The starting design is an antibody Fv modelled against a bacterial nuclear transport factor 2 family protein, lying across the target's loop from Pro52 to Asp55 and the neighbouring strands and helix. All structures and binding outcomes here are computed, not measured.

Target sequence: MSDTTTDALREITEARAIEILKAKYFRLLDTKQWDAWRALFTDDFEGTYEGPHPDIQFSSADEMVAMNRKMLADASTVHHGHTPEIDLTGADTATGIWAMVDIVKLGDGFTGYGHYHDEYRKVNGEWKIAKTHLRRTVVEPGTPREA

Starting design: VH: QVQLQQSDAELVKPGASVKISCKASGYRDYGGRHHWAKQKPEQGLEWIGYIDMEDGDTKYNEKFKGKATLTADKSSSTAYMQLNSLTSEDSAVYFCKRGFPQHWGQGTTLTVSS VL: DIQMTQSPASLSVSVGETVTITCRASENIYLFVAWYQQKQGKSPQLLVYAGDFLKDGVPSRFSGSGSGTQYSLKINSLQSEDFGSYYCQHALFFTFTFGGGTRLEIK

In silico complex, binder last:
Amino acid sequence: MSDTTTDALREITEARAIEILKAKYFRLLDTKQWDAWRALFTDDFEGTYEGPHPDIQFSSADEMVAMNRKMLADASTVHHGHTPEIDLTGADTATGIWAMVDIVKLGDGFTGYGHYHDEYRKVNGEWKIAKTHLRRTVVEPGTPREA
Amino acid sequence: QVQLQQSDAELVKPGASVKISCKASGYRDYGGRHHWAKQKPEQGLEWIGYIDMEDGDTKYNEKFKGKATLTADKSSSTAYMQLNSLTSEDSAVYFCKRGFPQHWGQGTTLTVSS
Amino acid sequence: DIQMTQSPASLSVSVGETVTITCRASENIYLFVAWYQQKQGKSPQLLVYAGDFLKDGVPSRFSGSGSGTQYSLKINSLQSEDFGSYYCQHALFFTFTFGGGTRLEIK
């Protein structure tokens, strides 16, 4: 009974920590806090953006940060994730699938819909993003910027 | 390492169909879309379309709708492009590729000759 | 569909010169541009993506620039291995289009 209760508490606590990690991912990206955003990723991070554009593979977090910093410098963005499917695959490993929407106001911009497929690793007691795959399945052209 | 191996060159008669294959090895989980492009001799590249290896979704350049049909066999990691009702205008090198960083097949030369 | 107009169609230049190749899109493509190099008889190879990001391993003498509908690839201090064909490609809103290409010949 105590082992079952301890396992349930761990699952809830770790899932909540991963939810906070991903919430920081969205907020720090949208507020362009690049150093803090970089810190959310493991040193061996790799990522993929799959969208209406050619797929973009990042072999490091530094590469992903550099591209986002450049592309979004003059953009307003909103990134939201929802209804995660979080699976604790080991003591220090987990996965997450997040429904998502992003609004990227770069010129006319776009609204994208799809899923993040993330892998997480706990490093020195702290969850970090080890892999991300953003798969946009629906993209709508944005509206002209107003005010 | 991802490698894309395309099928051998084809010599076919007008009106025939041909099916070109593109087998991936060393697959990485960074996008499931295989793109196809056409390049006529001494000419530029034209995008034909893609097939998503994960769910079979396809998208075509309007110019190639009805000419090209994209299919995939996920179990063998092989994408296929069938070209129908061949004419001399279909004589070209055809490339498959995967996303970024790019991985291009070696090309398949198609010659349509009477 | 978005059209890409690439110029010039060909260039004959000497080693050490600087070359600029341009692409104009029929509508705003928001930095969703890639540049490829293709050697005779070979598959295309990515040089630049997302407007101005060099692919790892590409020499720093290559650079991309542009915004809106106008994009450029610049090659500083041309080397003999830089000859071949160059293509821009845009991809936005499910449309994937190559420019017509530029043949770069070394004098």
């Amino acid at each position: 009974m105590s082992d079952t209760t301890t396992d349930a508490l761990r699952e809830i606590t770790e899932a909540r920590a991963i939810e906070i990690l991903k919430a920081k991912y969205f907020r720090l990206l949208d507020t362009k806090q690049w150093d803090a955003w970089r810190a959310l990723f493991t040193d061996d991070f790799e990522g993929t953006y799959e969208g209406p554009h050619p797929d973009i593979q990042f072999s490091s977090a530094d590469e992903m940060v550099a591209m986002n910093r450049k592309m979004l410098a003059d953009a307003s963005t909103v990134h939201h994730g929802h209804t995660p499917e979080i699976d604790l695959t080991g003591a220090d490993t987990a996965t997450g699938i997040w429904a998502m929407v992003d609004i990227v106001k770069l010129g006319d911009g776009f609204t994208g819909y799809g899923h993040y497929h993330d892998e997480y690793r706990k490093v020195n007691g702290e969850w970090k993003i080890a892999k991300t795959h953003l798969r946009r399945t629906v993209v709508e052209p944005g509206t002209p910027r107003e005010a | 390492q991802v490698q894309l191996q395309q099928s051998d060159a084809e010599l076919v008669k007008p009106g025939a169909s041909v099916k070109i294959s593109c087998k991936a090895s060393g697959y990485r989980d960074y996008g499931g879309r295989h793109h196809w492009a056409k390049q006529k001799p001494e000419q530029g590249l034209e995008w034909i379309g893609y097939i998503d290896m994960e769910d079979g979704d396809t998208k075509y350049n309007e110019k190639f709708k009805g000419k090209a049909t994209l299919t995939a066999d996920k179990s063998s990691s092989t994408a296929y492009m069938q070209l129908n009702s061949l004419t001399s205008e279909d004589s070209a090198v055809y490339f498959c590729k995967r996303g970024f960083p790019q991985h291009w097949g070696q090309g398949t030369t198609l010659t349509v000759s009477s | 569909d978005i059209q890409m107009t690439q110029s010039p169609a060909s260039l004959s230049v000497s080693v050490g010169e600087t070359v600029t190749i341009t692409c104009r899109a029929s509508e705003n493509i928001y930095l969703f541009v890639a540049w490829y190099q293709q050697k005779q008889g070979k598959s295309p190879q990515l040089l630049v993506y997302a407007g101005d990001f060099l692919k790892d391993g590409v020499p720093s003498r290559f650079s991309g620039s542009g915004s809106g509908t106008q994009y450029s690839l610049k090659i500083n201090s041309l080397q003999s291995e830089d000859f071949g064909s160059y293509y821009c490609q845009h991809a936005l809103f499910f449309t994937f289009t190559f420019g017509g290409g530029t043949r770069l010949e070394i004098k």

Binder residues carry H: (heavy) or L: (light), numbered sequentially along each chain; unprefixed residues belong to the target. H:Arg33 forms salt bridges with Glu50 and Asp55, while H:Asp52 and H:Asp55 pair with Arg135. H:Phe100 hydrogen-bonds backbone to backbone with Asp55 and Gln57. The light chain covers the loop and the helix around Met67 and Met71, largely with aromatic rings. Each variant is compared with the template, the best design so far.

What happens with H:Arg33 to Gly and L:Phe94 to Leu?

Result: A large predicted loss, with no reliable pose. Glycine cannot replace the CDR-H1 salt bridges to Glu50 and Asp55, and leucine removes the CDR-L3 ring lying against Pro52 and Val139. Either substitution could be responsible.

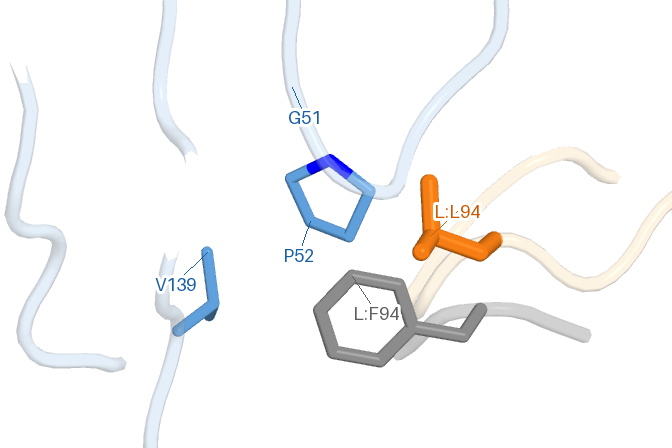
L:Phe94 to Leu near Pro52 and Val139, overlaid on the template's pose, with the old side chain gray, the new orange and target residues blue. Dashes in these pictures mark polar contacts in a single prediction; the discussion ignores those that don't recur across predictions.

How does L:Phe93 to Leu fare?

Result: Predicted affinity is lower, and the pose is uncertain. This CDR-L3 phenylalanine rests against Phe110, Val139 and Pro141. Leucine is also hydrophobic, so the patch probably favors a ring's broader surface.

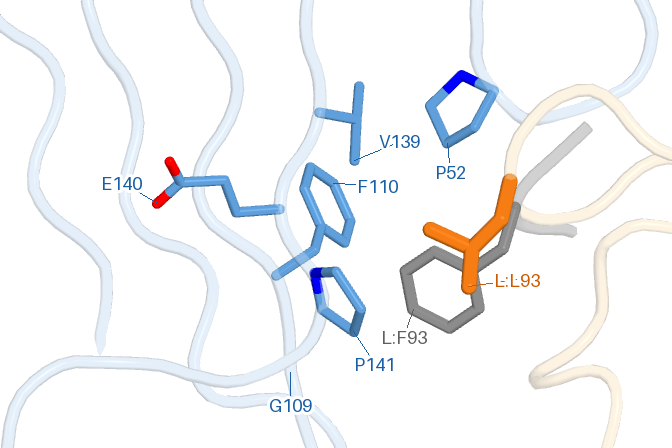
L:Phe93 to Leu beside Phe110, Val139 and Pro141.

What about H:Tyr30 to Thr with H:Phe100 to Asn?

Result: By the model, this variant is much less likely to bind, and it has no dependable pose. H:Tyr30 only grazes Thr48, whereas H:Phe100 in CDR-H3 lies against Ile56. Losing that nonpolar contact is the likelier cause, though the pairing leaves this unproven.

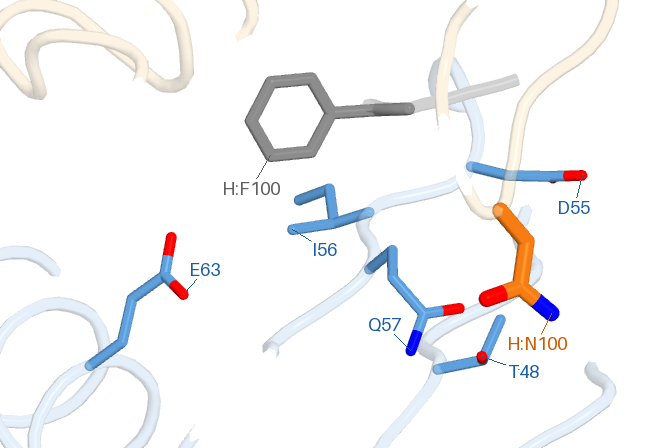
H:Phe100 to Asn near Asp55, Ile56 and Gln57, overlaid on the template's pose.

What follows from H:Gly32 to Leu and L:Phe96 to Val?

Result: The pair is expected to enhance affinity and becomes the template. In CDR-H1, leucine presses against Glu50 and Gln57, where glycine only skimmed the surface. In CDR-L3, valine gives up the Pro54 contact, and L:Ala91 loses His53. The added packing may outweigh these losses, but neither substitution is tested alone.

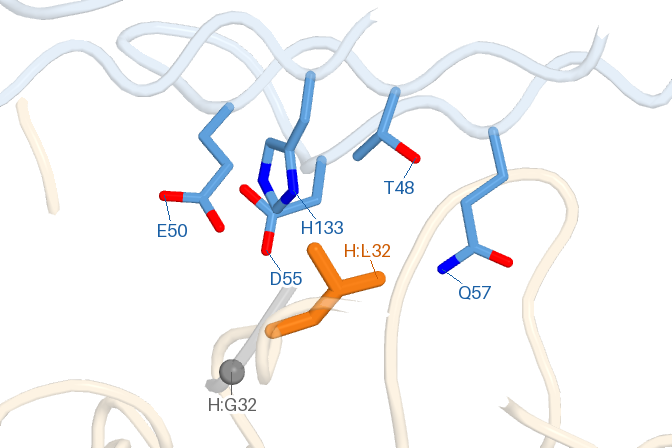
H:Gly32 to Leu beside Glu50, Asp55 and Gln57.

How do H:Arg28 to His and L:Phe32 to Ser compare?

Result: Predicted affinity is far lower, and no clear pose emerges. Histidine should ease the like-charge encounter between H:Arg28 and Lys131, but serine removes the CDR-L1 ring covering His53 and Pro54. Their separate effects are unknown.

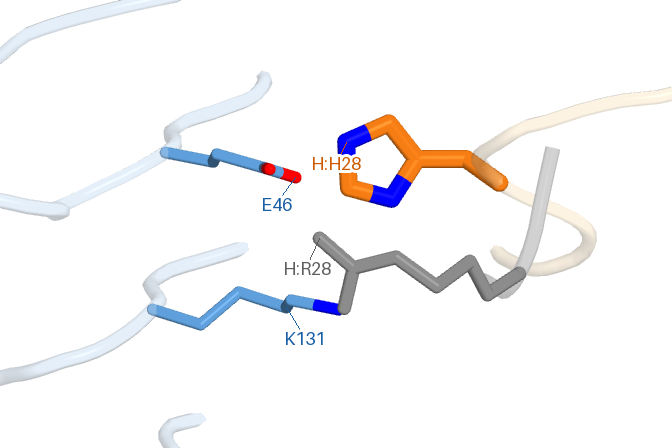
H:Arg28 to His near Glu46 and Lys131, overlaid on the template's pose.

What does L:Phe32 to Glu do?

Result: It is expected to reduce affinity. Glutamate keeps His53 but loses Pro54, although H:Phe100 gains contact with Gln57. A charged group probably suits this largely nonpolar site poorly.

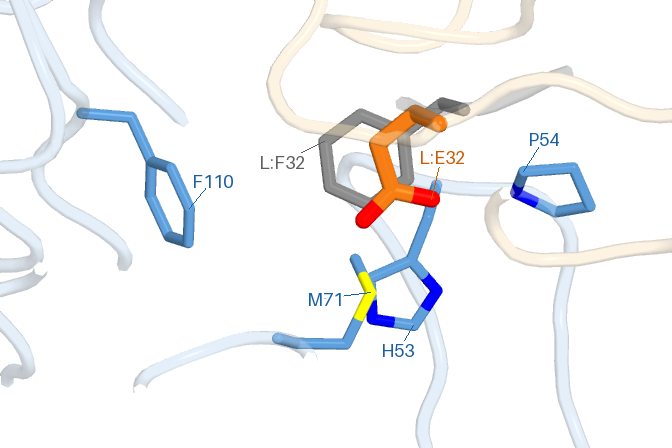
L:Phe32 to Glu beside His53, Pro54 and Met71.

What comes of H:Glu54 to Phe with H:Phe100 to Lys?

Result: The predicted loss is large, and the pose is unresolved. Phenylalanine removes a CDR-H2 acid lying against Arg135, while lysine puts a charge where a ring covered Pro54, Asp55 and Ile56. Either could plausibly disrupt the interface.

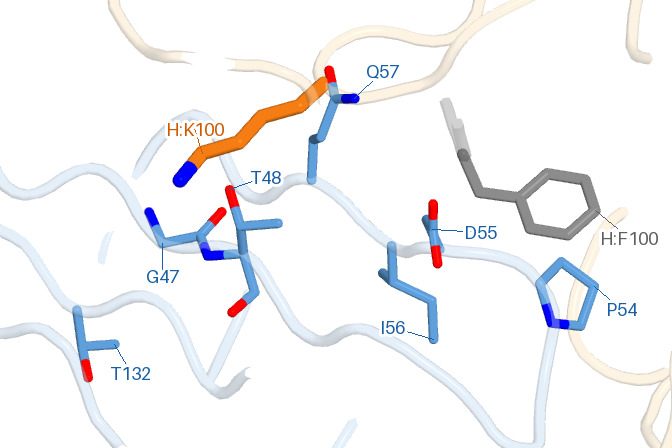
H:Phe100 to Lys near Pro54, Asp55 and Ile56, overlaid on the template's pose.

How does L:Phe32 to Trp fare?

Result: A predicted gain, and the template now includes it. Tryptophan keeps His53 and Pro54 and also reaches Ile56 and Met71. Set beside serine and glutamate, this suggests that a broad aromatic surface suits the space between loop and helix.

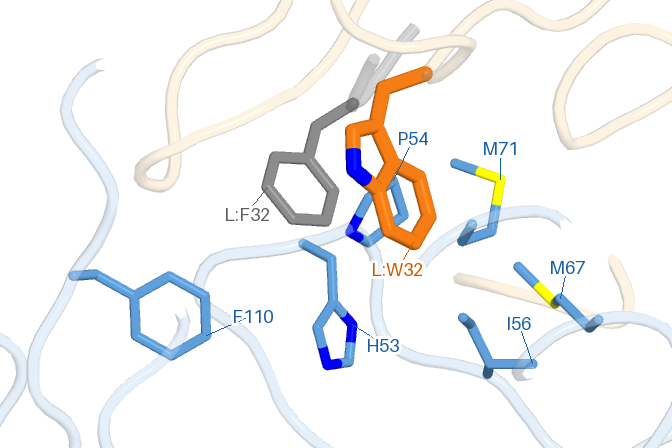
L:Phe32 to Trp among His53, Pro54, Ile56 and Met71.

What happens with H:Arg33 to Lys and H:Gly99 to Ala?

Result: Predicted affinity is higher, and both substitutions carry forward. Lysine preserves the salt bridges to Glu50 and Asp55 and fits closely against Asp55, as does the new CDR-H3 alanine. H:Arg28 gains hydrogen bonds to the Gly47 and Phe58 backbone, and H:Asp29 to His133. Snugger packing with the charge retained may explain it, though credit cannot be divided.

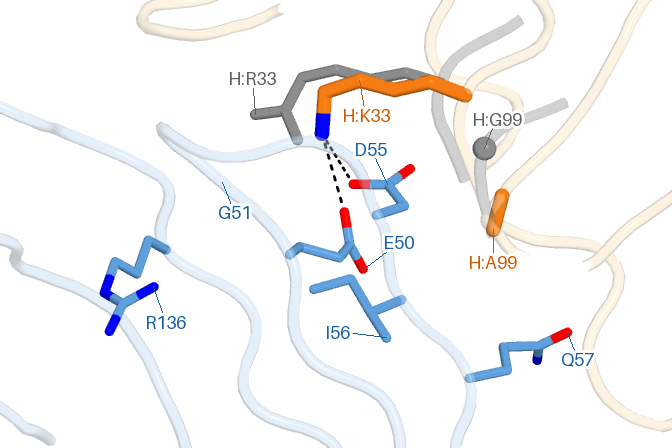
H:Arg33 to Lys and H:Gly99 to Ala near Glu50, Asp55 and Ile56.

What about H:Arg98 to Thr?

Result: The model makes this variant less likely to bind. The CDR-H3 arginine only brushes Gln57, and threonine makes no lasting contact, which explains little. H:Arg28 also loses Glu46, Gln57 and Phe58, so the effect may be indirect.

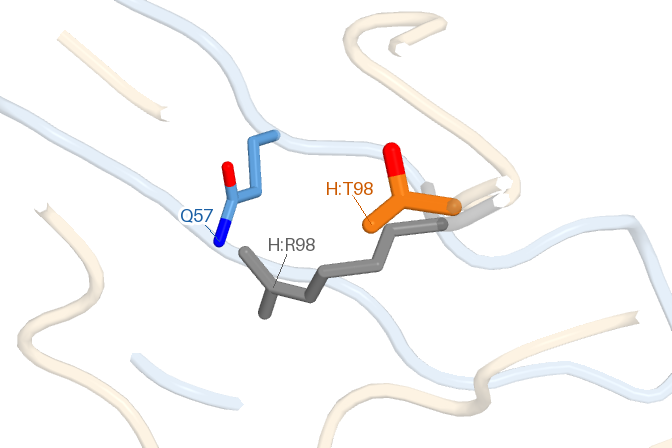
H:Arg98 to Thr near Gln57.

What does L:Phe93 to Ser do?

Result: It is expected to reduce affinity. The backbone hydrogen bond to Pro52 survives, and L:Phe94 adds another, but packing against Pro52, Phe110, Val139 and Pro141 disappears. H:Arg28 loses contacts too. As with leucine, the missing ring seems to matter.

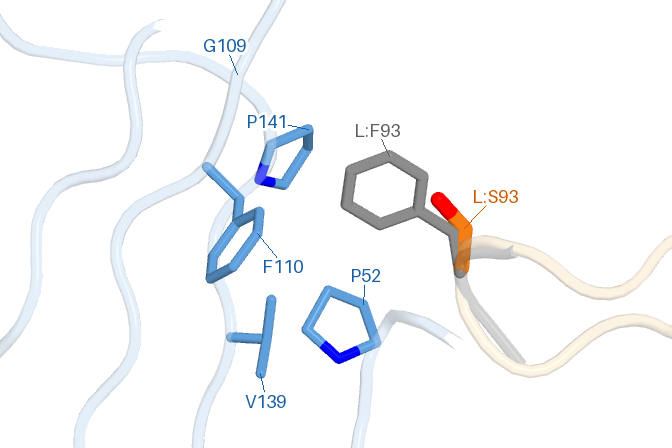
L:Phe93 to Ser beside Pro52, Phe110, Val139 and Pro141.

How does L:Leu92 to Lys compare?

Result: Predicted affinity is much lower. This CDR-L3 leucine sits against His53, whereas lysine merely grazes Pro52, and H:Arg28 loses Glu46, Gly47 and Gln57. Replacing nonpolar packing with a charge may unsettle the wider interface.

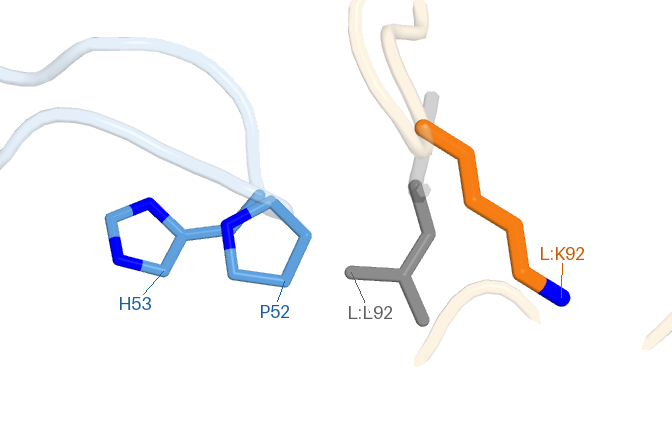
L:Leu92 to Lys beside Pro52 and His53.

What follows from L:Leu31 to Tyr with L:Phe93 to Ser?

Result: A predicted loss. In CDR-L1, tyrosine touches Lys70 and Met71 just as leucine does. Serine again gives up the ring's packing, and H:Arg28 again sheds contacts. Serine alone already gives a predicted loss, and tyrosine does not rescue it.

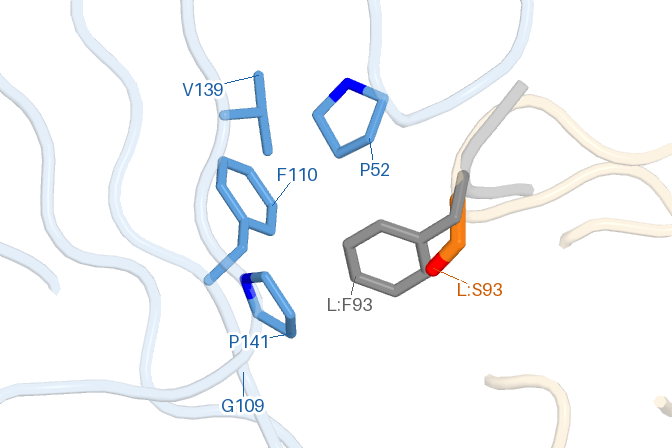
L:Phe93 to Ser near Pro52, Phe110 and Pro141.

What does H:Pro101 to Asn do?

Result: This variant is more likely to bind, by the model, and becomes the template. The CDR-H3 proline hardly reaches Gln57. Asparagine lies against Ile56 and hydrogen-bonds to Glu63 and the Gln57 backbone, probably using the donors proline lacks. H:Arg98 gains a hydrogen bond to Gln57, H:Ala99 reaches Ile56, and H:Arg28 trades several contacts for a salt bridge with Glu119.

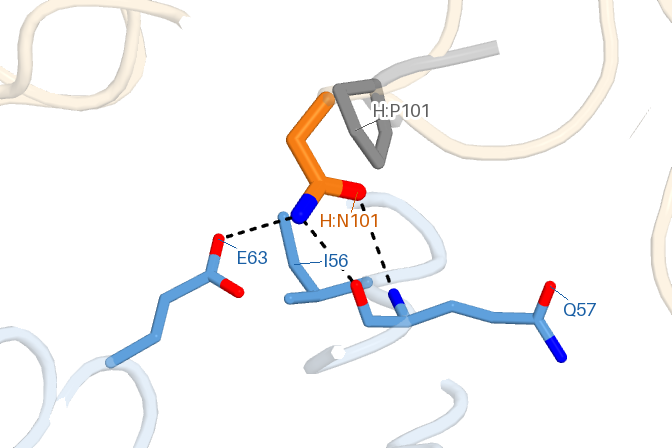
H:Pro101 to Asn beside Ile56, Gln57 and Glu63.

What comes of L:Tyr49 to Ser with L:Phe53 to Val?

Result: The pair is expected to reduce affinity sharply. Framework residue L:Tyr49 hydrogen-bonds to Glu63 and leans on Met67, which serine scarcely reaches. In CDR-L2, valine loses the ring's contacts with Ala66, Met67 and Lys70. H:Asn101, L:Trp32 and L:Ala50 also lose packing. The shorter side chains probably leave the helix uncovered, though neither is tested alone.

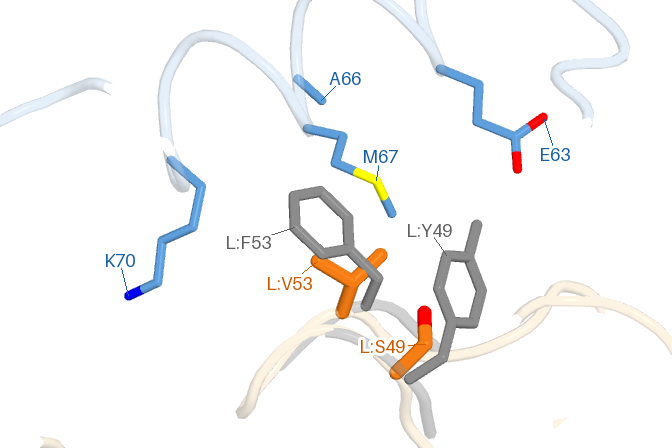
L:Tyr49 to Ser and L:Phe53 to Val beside Glu63, Ala66, Met67 and Lys70.

The best design overall carries H:Leu32, H:Lys33, H:Ala99, H:Asn101, L:Trp32 and L:Val96. Its predicted affinity is far higher than the starting design's, and its interface is modelled with confidence.

Final design: VH: QVQLQQSDAELVKPGASVKISCKASGYRDYGLKHHWAKQKPEQGLEWIGYIDMEDGDTKYNEKFKGKATLTADKSSSTAYMQLNSLTSEDSAVYFCKRAFNQHWGQGTTLTVSS VL: DIQMTQSPASLSVSVGETVTITCRASENIYLWVAWYQQKQGKSPQLLVYAGDFLKDGVPSRFSGSGSGTQYSLKINSLQSEDFGSYYCQHALFFTVTFGGGTRLEIK

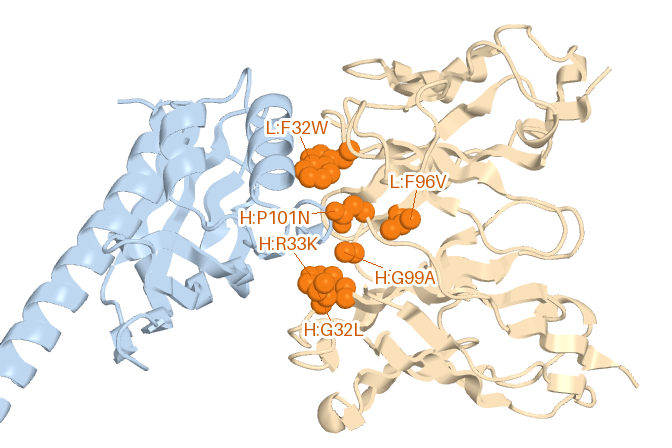
The final complex, with the target pale blue, the binder pale orange and side chains differing from the start as orange spheres.

The predictions favor a binder that surrounds the loop from Pro52 to Asp55 with nonpolar side chains: tryptophan at L:32, reaching across to the helix, leucine at L:92 against His53, and phenylalanine at L:93 against Phe110 and Pro141. They also favor a hydrogen-bonding asparagine at H:101, facing Gln57 and Glu63, and keeping arginine at H:98.

Paired substitutions give more tentative support to a positive charge at H:33 for Glu50 and Asp55, added packing at H:32 and H:99, and rings at H:100, L:49 and L:53. The CDR-H2 aspartates remain paired with Arg135 in the final model, though neither is varied. The predictions argue against shrinking the rings that cover the loop, helix and Phe110 patch, and against placing charges at L:32 or L:92.